# Mutating a minibinder against an Exiguobacterium monooxygenase

The target was the antibiotic biosynthesis monooxygenase from Exiguobacterium.

Target sequence: MFYGLWTKFTTQPGEGHRLVEVLLEAATSLQDVSDCEQYIVSTTEEADTVMVREIWTDQAAHAASLQLPATRQLIEQARPILLKVERLLEDQPHGGKGLA

Starting binder: LNPQIRKIFRVAKRAMKDNGGEAEDDIYILVLGNNIRVLVPYMKNGKKLYAILKLRKEGDKHFVMEKLQDLEQDEAEERFDKIFIAFLAEQ

A model of the two together, with the target as the first chain:
Amino acid sequence: MFYGLWTKFTTQPGEGHRLVEVLLEAATSLQDVSDCEQYIVSTTEEADTVMVREIWTDQAAHAASLQLPATRQLIEQARPILLKVERLLEDQPHGGKGLA
Amino acid sequence: LNPQIRKIFRVAKRAMKDNGGEAEDDIYILVLGNNIRVLVPYMKNGKKLYAILKLRKEGDKHFVMEKLQDLEQDEAEERFDKIFIAFLAEQ
């Protein structure tokens, strides 16, 4: 069963675009991680807000990903521009277009 | 101005004042339901220090459950990064 995550990031004022760049670099580094099915970065109408949708093959795969160098690099790059990080939702994707 | 951020900042400011310091405004907040972790930079006796707070949200109020105070920047960042990784791993 797939493991899904929705995370809301709030940045310092005017830093939303910078965080998008940082998160997309992290997503690029995940291209070699077959257990990551999706890692999607979105903005909303709320200023300085960035959303990340993740889908992993299972929860253990997601937990293991936190030990990757890319995760450490993300934390270090985001530290000066983040204000708040909130886990909004965990779900169990059953499949869909773009997902087996 | 997010209302939750303002409330948390007021709690952090009070906690640093009780410790003889003046909180700065570049706090860092992790929210998982009613459990909140905060990294608070503050000035105390002319020195920039850091605290790590654990807050519990009950209704519209935030209570300080734990404090680790008077940290230097490198130690505070390393400790908070571990908290952040654990936060990301928490189901």

Every structure and binding outcome here was computed, with no affinity measurements behind the predictions.

## p.Leu32Phe, p.Glu77Arg and p.Leu88Asn

The starting binder served as the first template. Its Leu32, on strand 1, rested against target Arg87, while on helix 2, Glu77 grazed target Arg79 and Leu88 met target Leu66. The triple mutant was predicted to bind far more weakly. It yielded no reliable pose, and no single mutation could be blamed.

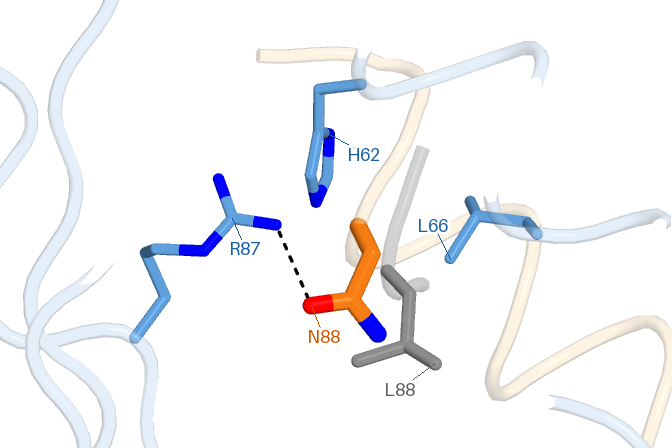
Binder p.Leu88Asn, with the old side chain gray, the new one orange, and target His62, Leu66 and Arg87 blue. The close-ups each come from a single predicted structure, whose polar contacts are dashed; only those that persist from model to model count as bonds in the text.

## p.Glu77Asp

This mutation shortened the binder's acidic side chain at the edge of target Arg79. Once it was made, the binder was expected to bind worse. The pose was too uncertain for contacts to explain why.

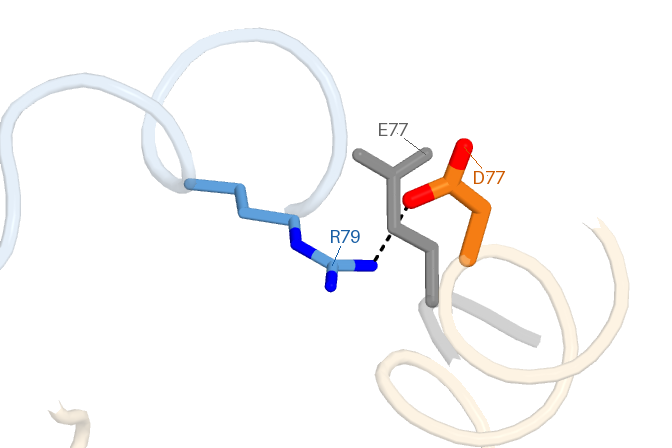
Binder p.Glu77Asp with target Arg79.

## p.Asn2Asp

Binder Asn2, in the loop before helix 1, only brushed target Lys84. According to the structural model, aspartate there greatly increased binding. Asp2 formed a salt bridge with Lys84, and binder Gln91 also settled against target Gln59. Giving the lysine a negative partner in place of a neutral amide probably drove the gain. This mutant became the template.

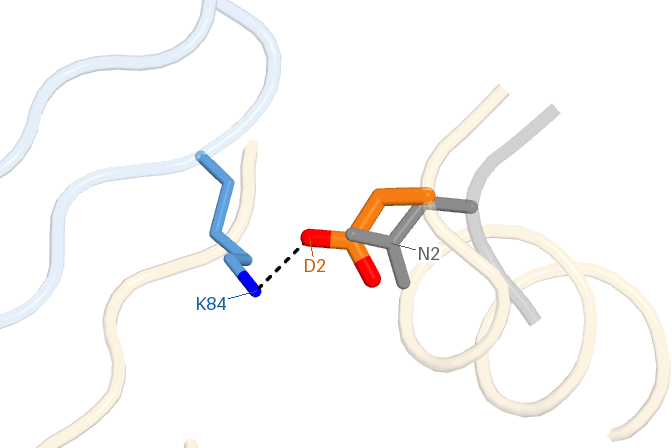
Binder p.Asn2Asp with target Lys84.

## p.Leu30Val

Leu30, on the binder's strand 1, lay against target Val85. With valine substituted, predicted binding was roughly maintained. Val30 only skimmed target Leu83 and Val85, and binder Ile29 lost its backbone hydrogen bond to Leu83. Binder Phe84 took over from Tyr28 against target Leu82, a rearrangement that may have cushioned the loss. The template kept leucine.

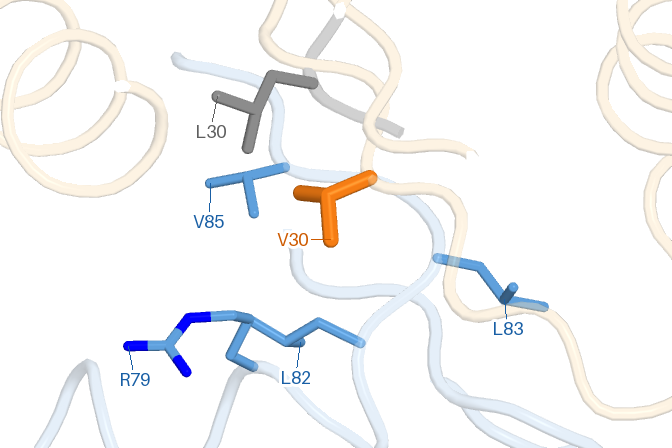
Binder p.Leu30Val with target Arg79, Leu82, Leu83 and Val85, the old binder overlaid on the new pose.

## p.Glu90Gly

Glu90, in the binder's tail, made a backbone hydrogen bond to target Arg87. The glycine mutant's computed binding was far stronger than the template's. Gly90 made only glancing contact with target Arg87 and Glu90, and binder Gln91 let go of the target. Meanwhile, binder Phe87 gained contact with target Arg87, and binder Ile5 with target Thr10. Removing a negative charge near the target's Glu90, or loosening the tail, may have helped. The mutation was carried forward.

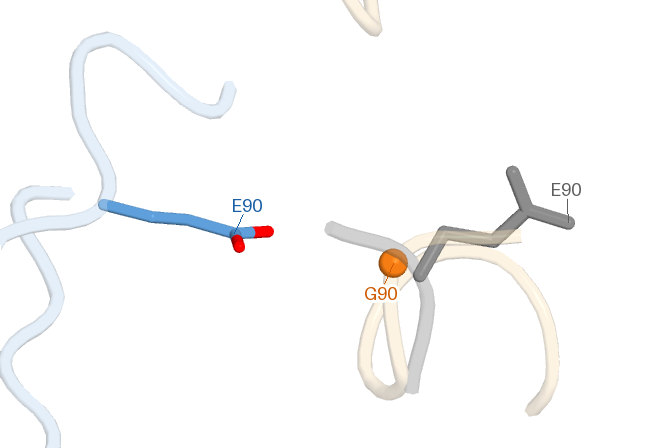
Binder p.Glu90Gly with the target's own Glu90.

## p.Ile5Tyr, p.Ile29Met and p.Phe84Met

Binder Ile5, on helix 1, touched target Thr10, Leu83 and Lys84. On strand 1, Ile29 leaned on target Lys84 and paired its backbone with Leu83 and Val85, while Phe84, on helix 2, covered target Ile75 and Val85. With all three replaced, the binder was predicted to bind about equally well.

Both methionines preserved the old contacts, as flexible hydrophobic residues often can. Tyr5 kept only target Leu83, and binder Tyr28 picked up target Val85. The template stayed unchanged.

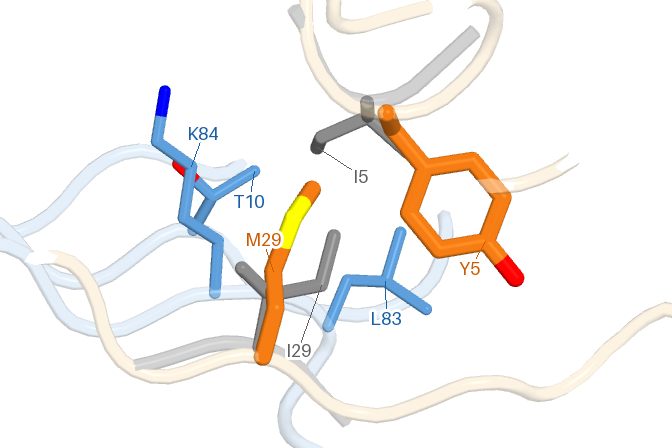
Binder p.Ile29Met and p.Ile5Tyr with target Thr10, Leu83 and Lys84.

## p.Lys82Asp

Binder Lys82, on helix 2, had no lasting contact with the target. In the model, reversing its charge left binding essentially unaffected. Asp82 formed a salt bridge with target Arg72, but binder Ile5 slipped off target Thr10. Exposed salt bridges often add little because water competes for both charges, which may have applied here. The mutant was set aside.

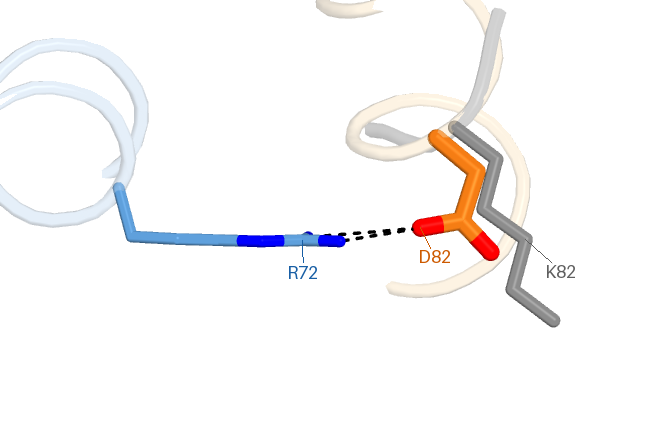
Binder p.Lys82Asp with target Arg72.

## p.Ile5Leu

Binder Ile5 sat against target Thr10, Leu83 and Lys84. With leucine in its place, modelled binding was reduced. Leu5 retained only Lys84. The two side chains are isomers, so shape probably mattered more than size, and isoleucine stayed.

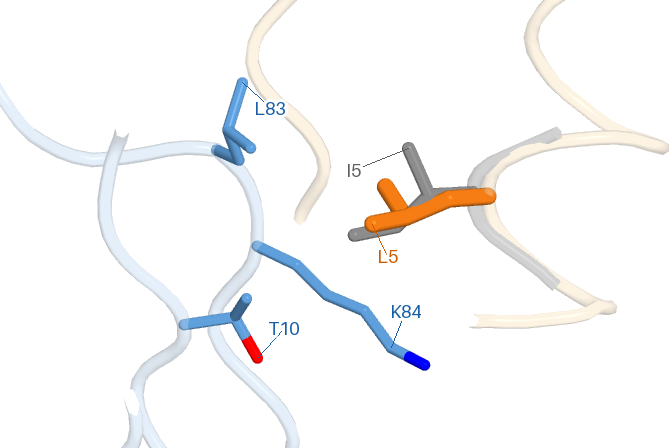
Binder p.Ile5Leu with target Thr10, Leu83 and Lys84.

## p.Leu30Val on the Gly90 template

Binder Leu30 still rested on target Val85 when it was shortened again. This mutant's predicted binding was weaker than the template's. Val30 hardly reached Val85, suggesting a loss of hydrophobic packing, and no new contacts appeared elsewhere. A mutation tolerated in one background had become costly in another.

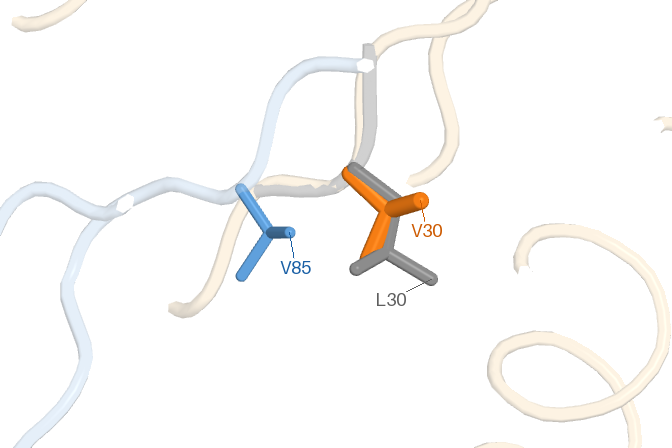
Binder p.Leu30Val with target Val85.

## p.Ile5Trp, p.Leu30Val and p.Glu77Gln

In the template, Ile5 touched target Thr10, Leu83 and Lys84, Leu30 touched target Val85, and Glu77 now lay along target Arg79 in a salt bridge. With these mutations made, the binder was expected to bind far worse.

Trp5 held only target Leu83, Val30 grazed target Leu82 and Leu83, and Gln77 lost the salt bridge. The pose shifted: binder Val31 and Gly33 paired their backbones with target Leu83 and Val85, while binder Asp2 and Gln4 lost their bonds to target Lys84. The strand had apparently slid out of register, though which mutation moved it was unclear.

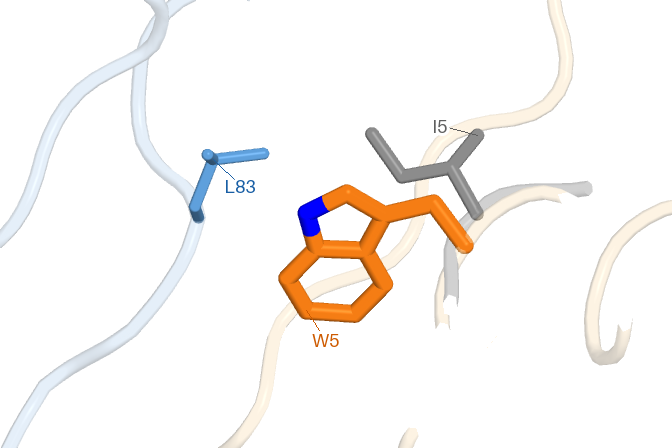
Binder p.Ile5Trp with target Leu83, the old binder overlaid on the new pose.

## p.Ala89Tyr

Ala89, at the end of the binder's helix 2, lightly touched target Gln59, His62 and Leu66. According to the model, tyrosine there sharply decreased binding. Tyr89 pressed against target Ala63 and Leu66 and hydrogen-bonded to Gln67, yet binder Leu88 lost its backbone hydrogen bond to target Arg87. Despite its new contacts, the bulky ring may have wedged the helix end out of place.

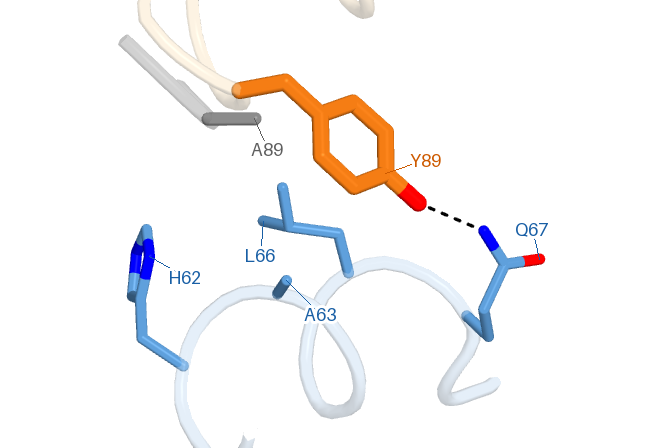
Binder p.Ala89Tyr with target His62, Ala63, Leu66 and Gln67.

## p.Ala89Gly

This mutation removed the methyl group of binder Ala89, near target Gln59, His62 and Leu66. With it applied, computed binding stayed about the same. Gly89 still brushed His62 and Leu66, suggesting that the methyl contributed little. The template kept alanine.

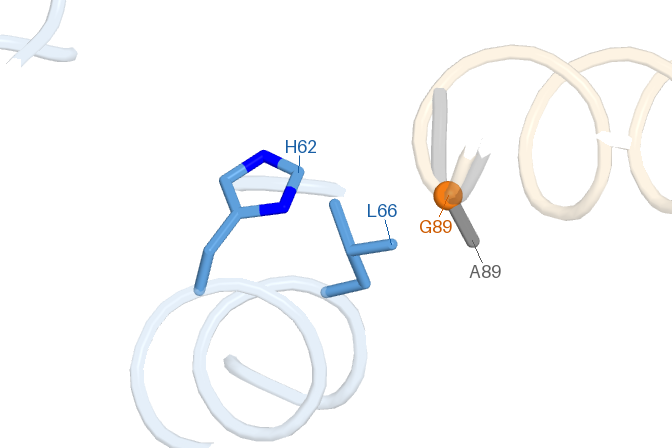
Binder p.Ala89Gly with target His62 and Leu66.

## p.Tyr28Val, p.Glu77Phe and p.Lys82Asp

Binder Tyr28, on strand 1, lay against target Arg79 and Leu82. Binder Glu77 paired with the same arginine, and binder Lys82 had no steady partner. The triple mutant's predicted binding was stronger than the template's.

Val28 touched the target only lightly, Phe77 lay against target Arg79, and Asp82 formed a salt bridge with target Arg72. Binder Phe84 and Ile85 gained packing on target Leu82 and Arg72, respectively, although binder Asp81 approached the like-charged target Glu76. Helix 2 may have seated more snugly. Since p.Lys82Asp alone had been neutral, the gain presumably needed at least one of the others. All three entered the template.

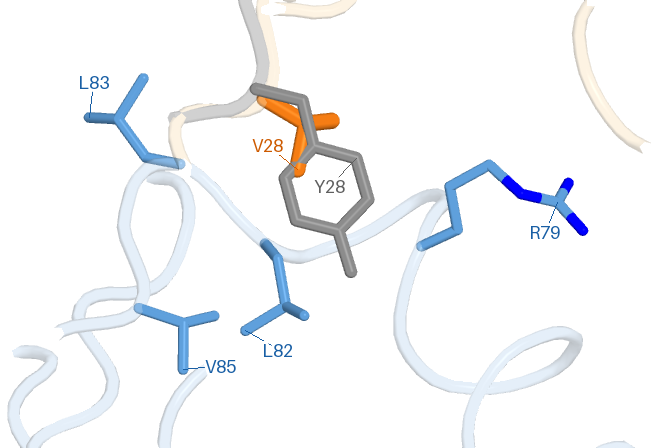
Binder p.Tyr28Val with target Arg79, Leu82, Leu83 and Val85.

## p.Ile85Val

Binder Ile85, on helix 2, spanned target Arg72 and Ile75. With that residue trimmed to valine, the binder was predicted to bind about as well. Val85 kept Arg72 but lost Ile75, perhaps cheaply because binder Phe84 still covered it. Isoleucine was retained.

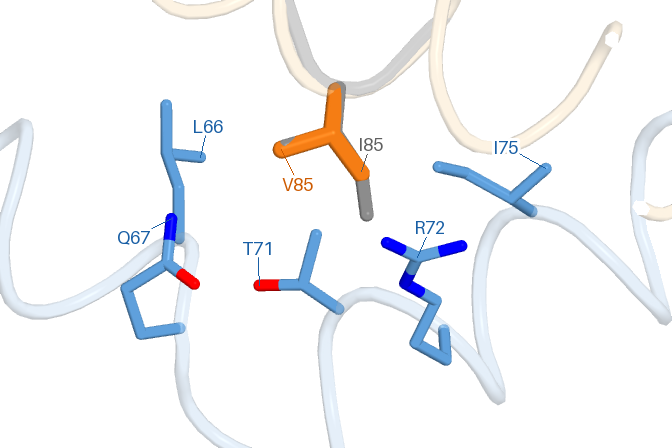
Binder p.Ile85Val with target Leu66, Gln67, Thr71, Arg72 and Ile75.

## p.Asp25Met

Asp25, in a binder loop, just reached target Gln12. In the model, methionine there made little difference to binding. Met25 merely grazed target Leu83, so the position was probably too peripheral to matter much. The mutation was not kept.

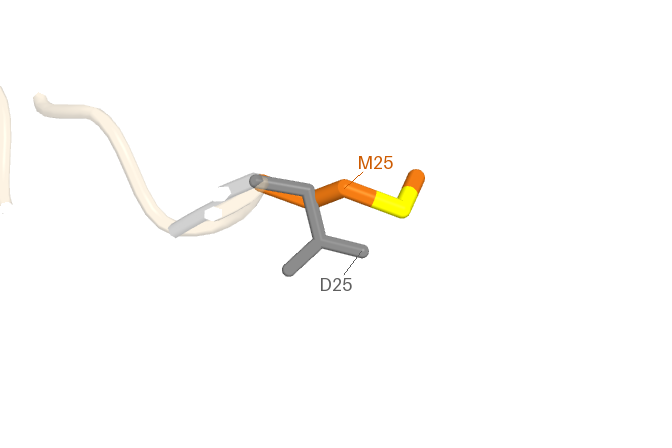
Binder p.Asp25Met, with no target residue near enough to draw.

## p.Phe77Trp

Binder Phe77 rested against target Arg79. With tryptophan substituted, predicted binding held roughly steady. Trp77 made the same contact, suggesting that either ring gave the arginine an adequate surface. Phenylalanine stayed.

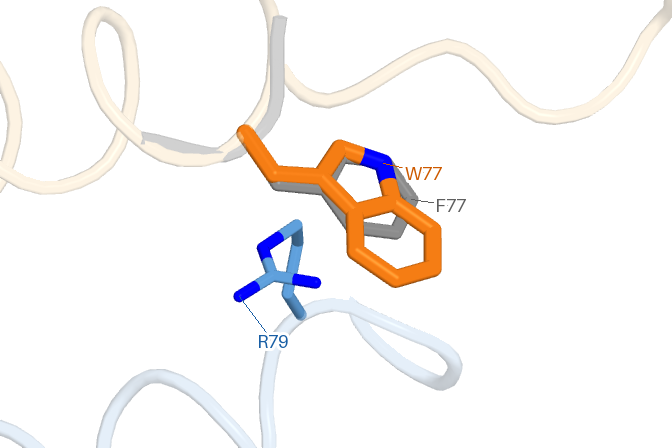
Binder p.Phe77Trp with target Arg79.

## The final design and the target's preferences

The best design carried p.Asn2Asp, p.Tyr28Val, p.Glu77Phe, p.Lys82Asp and p.Glu90Gly. It was predicted to bind far better than the starting binder, with a confidently modelled interface.

Final sequence: LDPQIRKIFRVAKRAMKDNGGEAEDDIVILVLGNNIRVLVPYMKNGKKLYAILKLRKEGDKHFVMEKLQDLEQDEAFERFDDIFIAFLAGQ

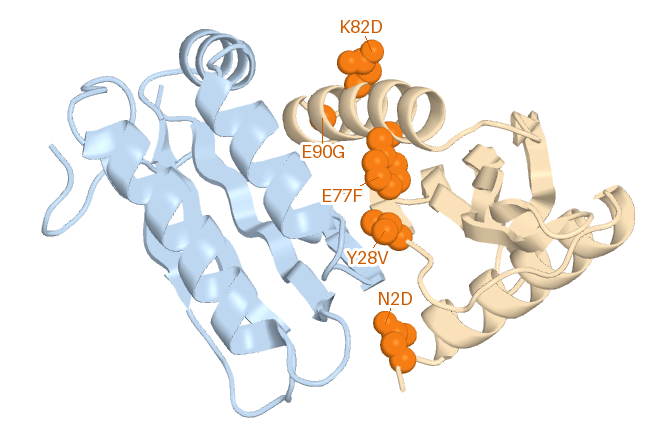
The final complex, with the target pale blue, the binder pale orange, and side chains that differ from the start as orange spheres.

The predictions favored a binder strand, residues 29 to 32, running along the target's strand from Leu83 to Arg87. Binder Ile29 and Val31 supplied the backbone hydrogen bonds, and leucine at position 30 reached target Val85 better than valine did. Target Lys84 was best served by an acid at binder position 2, alongside hydrogen-bonding Gln4 and hydrophobic Ile5.

On helix 2, the favored design used hydrophobic side chains at positions 84, 85, 87 and 88 to cover target Leu66, Ile75, Leu82 and Val85. An aromatic ring at binder position 77 and an aspartate at 81 met target Arg79, while an aspartate at 82, neutral in effect by itself, paired with target Arg72. The models preferred a small residue at binder position 89 and glycine over glutamate at 90. They disfavored a bulky tyrosine at 89, leucine at 5, aspartate at 77, and combinations that pulled the strand out of register.